A protein surface that mixes exposed leucines with acidic side chains poses a double problem: a binder has to cover the greasy patches without stranding a charge away from water or a partner. The target here, the chemoreceptor glutamine deamidase CheD from Bacillaceae, presents such a surface to a nanobody. All structures and outcomes are computed rather than measured, so read every effect on binding as a prediction.

Target sequence: MKTLIVGISDLAVGKDETVLQTNGLGSCIGIILYDKTTKIGGLLHILLPQCTKENEENKAKYADTGIPLLLDTMNLLGANKSRLKAAIYGGADMFQNLSRSSLLSIGSRNIAITKKILNENNIPIINSNVGGHKGRTIIFDCNTGKVNIKTLGESVTNFTF

Starting nanobody: QVQLQESGGGLVQAGGSLRLSCAKSGRLSFIRTMGWFRQAPGKEREFVAAINLSSGITNYADSVKGRFTILRDKGMNTAYLQMNSLEPEDTAVYYCAASPSRSIGPEGFVFWGQGTQVTVSS

Modelled complex:
Amino acid sequence: MKTLIVGISDLAVGKDETVLQTNGLGSCIGIILYDKTTKIGGLLHILLPQCTKENEENKAKYADTGIPLLLDTMNLLGANKSRLKAAIYGGADMFQNLSRSSLLSIGSRNIAITKKILNENNIPIINSNVGGHKGRTIIFDCNTGKVNIKTLGESVTNFTF
Amino acid sequence: QVQLQESGGGLVQAGGSLRLSCAKSGRLSFIRTMGWFRQAPGKEREFVAAINLSSGITNYADSVKGRFTILRDKGMNTAYLQMNSLEPEDTAVYYCAASPSRSIGPEGFVFWGQGTQVTVSS
């Protein structure tokens, strides 16, 4: 069994006895895509909702460029798009005391665009733990389909694909 | 499909040098890190080196530090392994590997070449 740590604005894919983990999800979103039949999983840690640069070098930084990148990568490893299901986590508002900020926080915008893009790709979101004000760590086991969700100051919860 | 093709292997005398090349073909835009591994007969495959194709940041196994250099070309289609001061213990099949992650650690490589033999004679 090996564990791949996915940092901010990065992604990893794994199969079978691979664990995918990302730490420190504040306003960022952790996006898991899983093909249960092949046991191929992907984990994307986006930072911002939309890319505004034409020649952005790091496509994993944004939801609108990162989700297609993760889909393409998983497809080339043998996952089938029609079997993919999603779980999403994060999108917290870490600066709650800014009562008159813009209409939507970065966390809220990340949540909205992530859901929109997954829906446009016909990928059902079958678990989510988004919003709030606390950071999260996500640990995903490709072999079992189990996600462990650690929210700062709370007991660990879990979900299985 | 992504395909990795190694070349440059062969027979070399101890103290000599070789340069291995790995060309990638097919859909390339999702590959972010390339690396080299090696496997001697009867041993487990071991990590040698990795490079992030965009940043140029590298990682090396302790056993090859100072002797081996991983390089990338300008077009990001080819990675190289420059092997200097070769020893008989460097004899192995060398495999090119690729990853969609920016990480340069030894984990997470999912695409593999067929391997090229390097033999270092005393």

Numbering is sequential along each chain, with no antibody scheme. At the start, the binder's CDR1 loop meets target helix residues D72, T73 and L76 and also reaches D10 and N58. CDR2 touches target E57, while CDR3 spans target strand residues, including D10 and L11, and the helix at T73 and L77. Each mutation is made in the working design, the best one so far.

Problem: Is the F109E variant predicted to retain less affinity for CheD than the starting design?

Solution: Yes, far less. F109 in CDR3 only grazes target K2, yet with glutamate there the nanobody has no reliable modelled placement. So slight a contact does not explain the loss; perhaps the ring supports the loop's own fold. F109 stays.

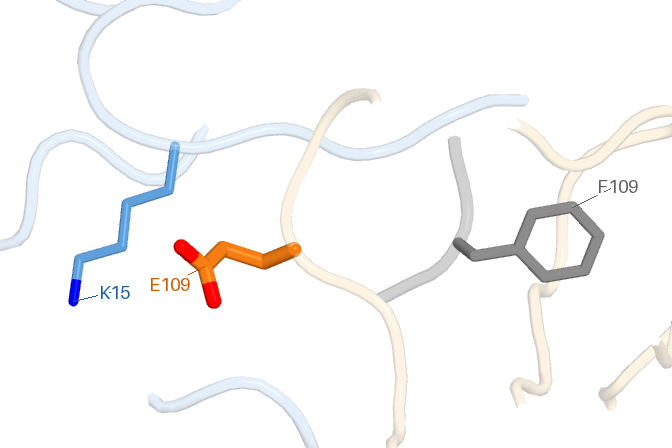
F109E laid onto the earlier pose near target K15, with the old side chain gray, the new one orange and the target blue. These views use one predicted model apiece and draw its polar contacts as dashes; some don't hold up in repeat predictions, and the text doesn't count them.

Problem: Does F30L weaken or strengthen predicted binding?

Solution: It strengthens it. In CDR1, phenylalanine rests against target T73 and L76, whereas leucine lies against D72 and L76. The smaller, branched side chain may fit this helix face better while still covering the target leucine. F30L enters the working design.

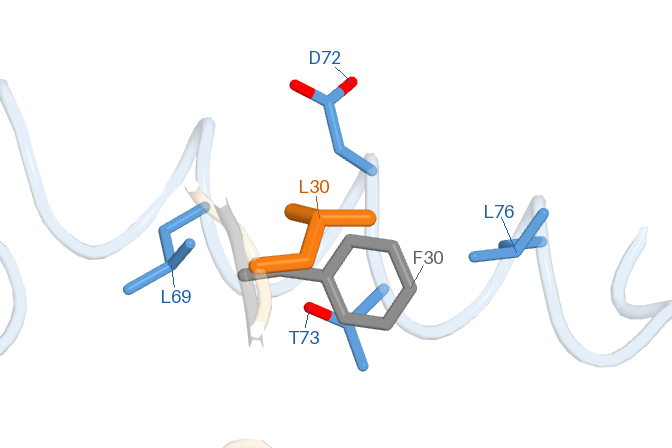
F30L beside target L69, D72, T73 and L76.

Problem: Should I expect S101Y to boost binding?

Solution: No, expect a steep decline. S101 in CDR3 hydrogen-bonds to target D10, and the tyrosine variant cannot be placed with confidence. Tyrosine also has a hydroxyl, but its ring probably holds that group too far out to replace serine's. S101 is kept.

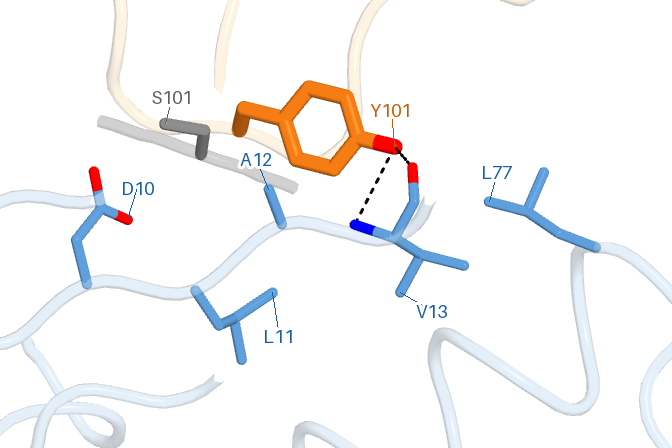
S101Y with target D10, L11, A12, V13 and L77.

Problem: Is modelled binding diminished in the R27P variant?

Solution: No, it is essentially undiminished. R27 in CDR1 forms a salt bridge with target D72, while proline merely brushes L76. The contacts do not show why losing the bridge is tolerated, though a stiffer loop might compensate. The working design keeps R27.

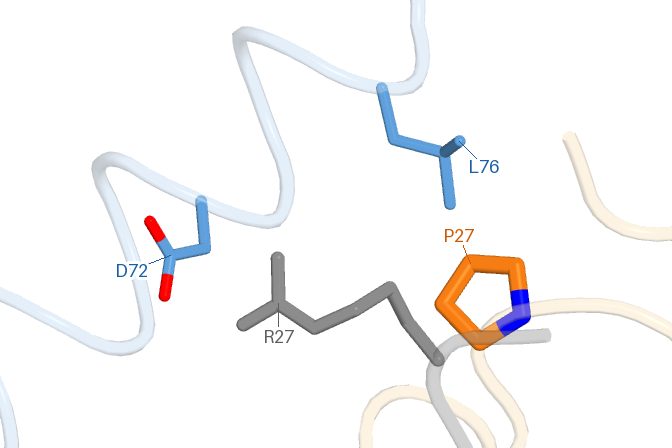
R27P next to target D72 and L76.

Problem: Does S29T rate as positive, negative or null for predicted affinity?

Solution: Null, most likely. Serine and threonine at this CDR1 position both just skim target L69, so the added methyl seems to have little to do. The salt bridge from binder R32 to target D10, which comes and goes between models, reappears without evident benefit. S29T is not adopted.

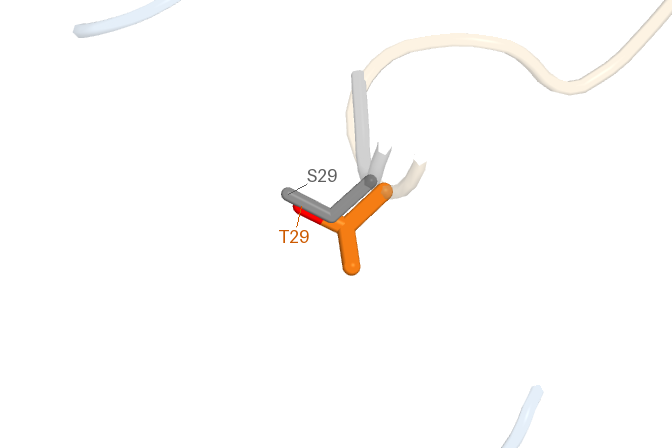
S29T, with no target residue near enough to draw.

Problem: Is the V110Y variant expected to retain less affinity than the working design?

Solution: No, it retains about the same. V110 in CDR3 leans on target L77. Tyrosine keeps that contact, reaches G14 and K15, and hydrogen-bonds to T18 and the V13 backbone. Binder R32 and R102 gain salt bridges to target D10, and binder R27 bonds to target N75.

However, binder P100 leaves target L11, and binder S101 and R102 lose their hydrogen bonds to target D10 and the I8 backbone, respectively. Gains and losses appear to cancel, and V110 stays.

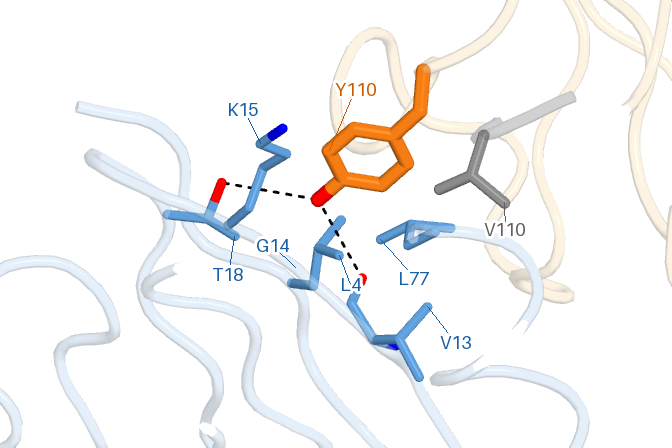
V110Y among target L4, V13, G14, K15, T18 and L77.

Problem: Does P106G weaken or strengthen computed binding?

Solution: Neither; it is roughly steady. This CDR3 position has no lasting target contact with either residue. Binder E107 slips off target K2, apparently at little cost. The mutation is left behind.

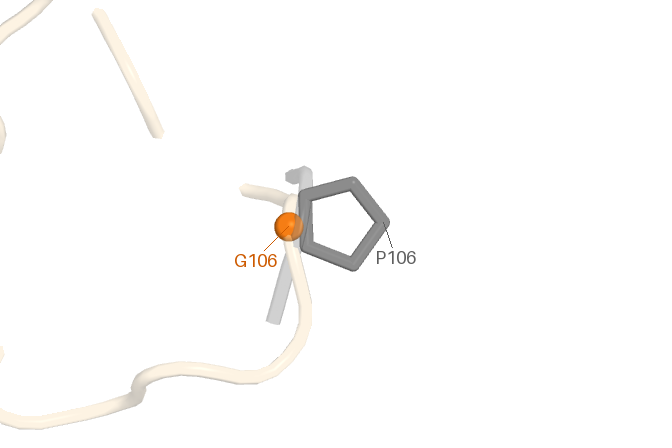
P106G, with no target residue within drawing range.

Problem: Should I expect N52R to boost binding?

Solution: Yes, a boost is predicted. Neither asparagine nor arginine at this CDR2 position touches the target consistently. Elsewhere, binder R32 regains its salt bridge to target D10, while binder R102 loses hydrogen bonds to the target backbone at I8 and S9. These shifts offer no clear explanation, but added positive charge may suit the acidic site from a distance. N52R joins F30L in the working design.

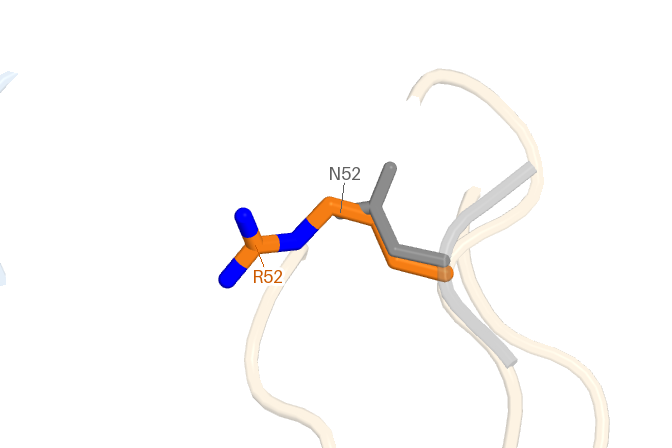
N52R, with no target residue close enough to show.

Problem: Is predicted binding diminished in the R102Y variant?

Solution: Yes, it is diminished. Both residues at this CDR3 position lie against target D10 and N58 and bond to D10 through their own backbone. Tyrosine adds hydrogen bonds to target N58 and the E57 backbone, and the backbone of binder S103 gains one to D10. But binder R32 loses its bonds to D10 and N58. That disruption, or the removal of positive charge beside acidic residues, may outweigh the additions. R102 remains.

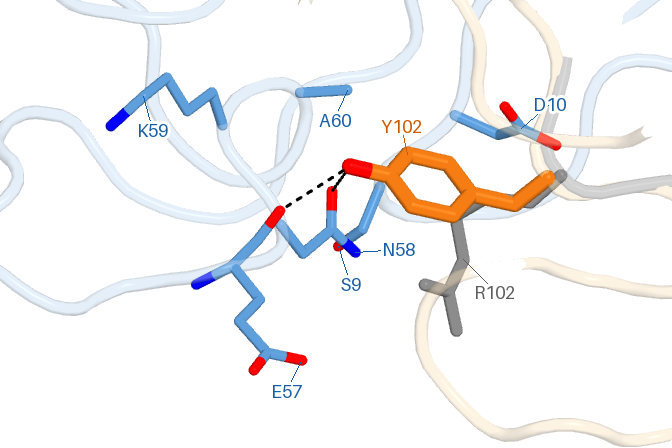
R102Y with target S9, D10, E57, N58, K59 and A60.

Problem: Is E107W positive, negative or null for modelled affinity?

Solution: Negative, most likely. Glutamate in CDR3 sits against target K2 and L4, and tryptophan meets the same residues, so the contacts leave the decline unexplained. The bulky ring may be awkward to accommodate. E107 is retained.

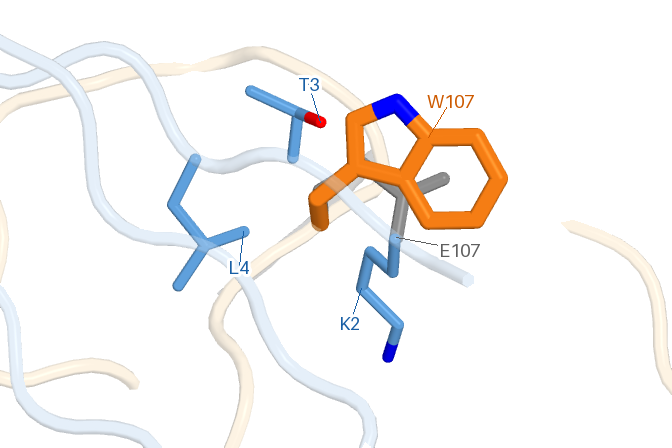
E107W alongside target K2, T3 and L4.

Problem: Does the S101W variant retain less predicted affinity than the working design?

Solution: Yes, it retains less. Serine now hydrogen-bonds to target D10 and the L11 backbone. Tryptophan trades these bonds for packing against target L4, L11, A12 and V13. Meanwhile binder R27 loses its bridge to target D72, and binder R32 its bonds to D10 and N58. As with tyrosine, a large ring probably disturbs a close polar fit. Serine stays.

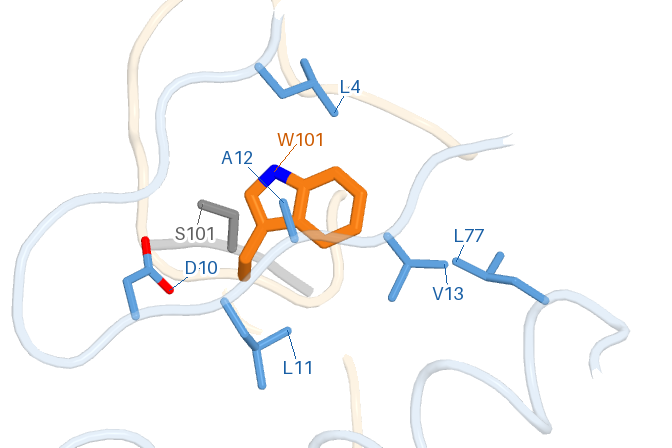
S101W amid target L4, D10, L11, A12, V13 and L77.

Problem: Does S29D weaken or strengthen binding in the model?

Solution: It strengthens it. Serine has no persistent target contact at this stage, and aspartate only grazes target L69, while binder F111 loses contact with target L76. None of this accounts for the gain. Since threonine made little difference, aspartate's charge or its influence on the shape of CDR1 may matter. S29D is carried forward.

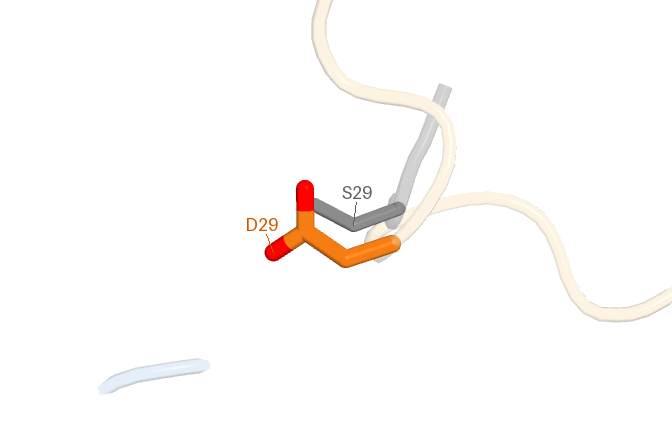
S29D, with no target residue near enough to appear.

Problem: Should I expect E107V to boost binding?

Solution: No, expect little change. Valine rests on target K2 and L4 just as glutamate does. The negative charge thus seems dispensable, which suggests that tryptophan's trouble here is size or shape. The working design keeps E107.

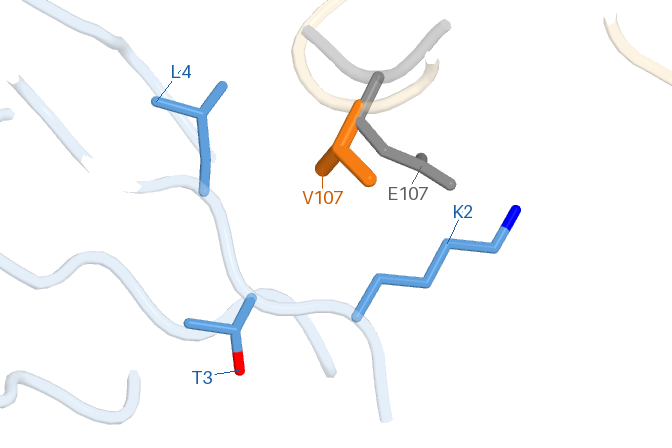
E107V beside target K2, T3 and L4.

Problem: Is computed binding diminished in the R32Q variant?

Solution: No, it is about the same. R32 in CDR1 makes a salt bridge with target D10 and a hydrogen bond to N58, whereas glutamine scarcely reaches E57. Surface polar bonds compete with water, so their net worth may be small. This also cautions against blaming the R102Y and S101W declines on R32's lost bonds alone. R32Q is not taken up.

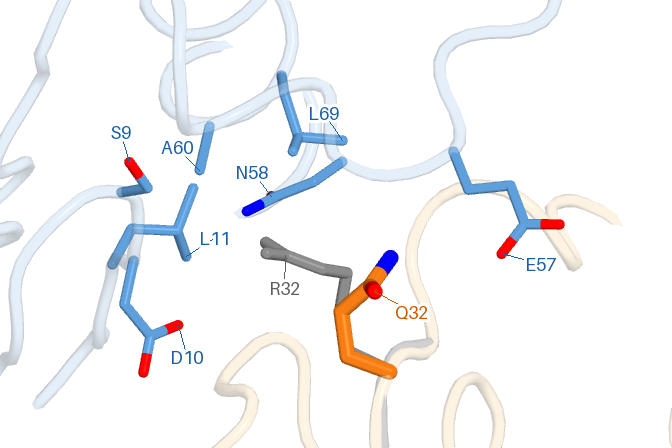
R32Q with target S9, D10, L11, E57, N58, A60 and L69.

Problem: Does L30A rate as positive, negative or null for predicted affinity?

Solution: Negative, most likely. Leucine presses against target D72 and L76, but alanine makes only glancing contact with T73 and L76. A methyl group is probably too short to cover the helix. With phenylalanine also behind leucine, an intermediate size seems to fit best, and L30 stays.

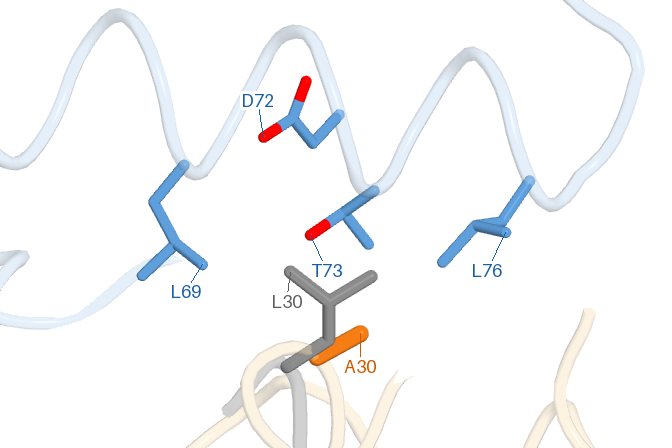
L30A facing target L69, D72, T73 and L76.

Problem: Is the R27N variant predicted to retain less affinity than the working design?

Solution: Yes, it retains less. Arginine lies along target D72 and L76 and pairs with the charge of D72. Asparagine holds no stable contact, although binder V2 and F111 now meet target L76. Proline's earlier tolerance argues that the lost bridge is not the whole cause; asparagine may lack both arginine's reach and proline's nonpolar rigidity. R27 is kept.

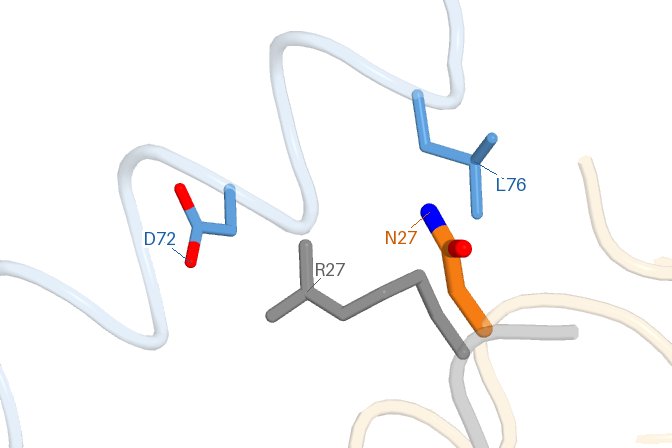
R27N near target D72 and L76.

Problem: Does P100D weaken or strengthen predicted binding?

Solution: It weakens it greatly. P100 in CDR3 nestles against target L11 and T73, between strand and helix, and the aspartate variant finds no dependable binding position. Burying a charge against leucine is likely costly, and losing proline may also loosen the loop. P100 remains.

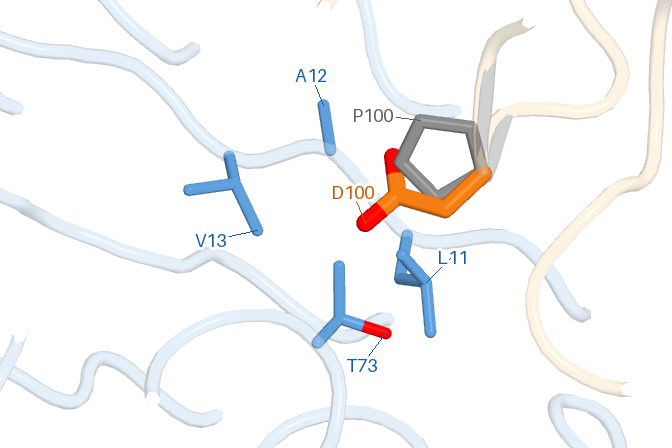
P100D laid onto the earlier pose, with target L11, A12, V13 and T73.

The best design overall is S29D/F30L/N52R. It is predicted to bind far better than the start, and its interface is modelled with confidence.

Final nanobody: QVQLQESGGGLVQAGGSLRLSCAKSGRLDLIRTMGWFRQAPGKEREFVAAIRLSSGITNYADSVKGRFTILRDKGMNTAYLQMNSLEPEDTAVYYCAASPSRSIGPEGFVFWGQGTQVTVSS

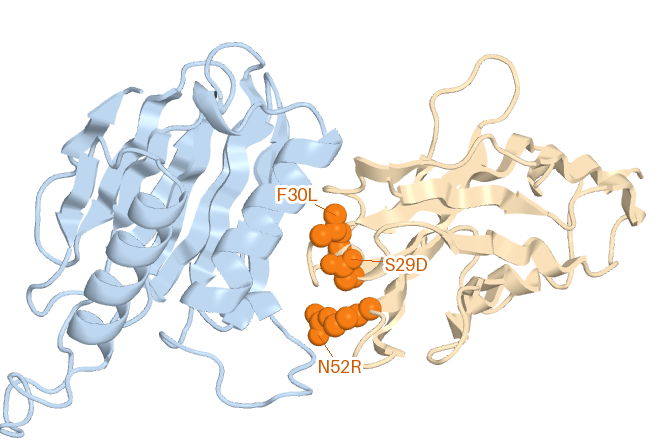
The final complex, with the target pale blue, the binder pale orange and the side chains that differ from the start as orange spheres.

The predictions favor a CDR3 that fits closely around target D10 and L11. That means proline at binder position 100, a small hydrogen-bonding serine at 101, and arginine at 102, which in the final model again bonds to the target backbone at I8 and S9. Hydrophobic binder residues V110 and F111 cover target L77. Against target D72 and L76, the models prefer a medium-sized leucine at binder position 30 and accept arginine or proline at 27. They also favor binder D29 and R52, though neither makes substantial direct contact.

The predictions argue against acids at binder positions 100 and 109, large rings at 101, tyrosine at 102, tryptophan at 107, alanine at 30 and asparagine at 27. Across this site, they reward a side chain of fitting size and chemistry more reliably than one that simply touches more of the target.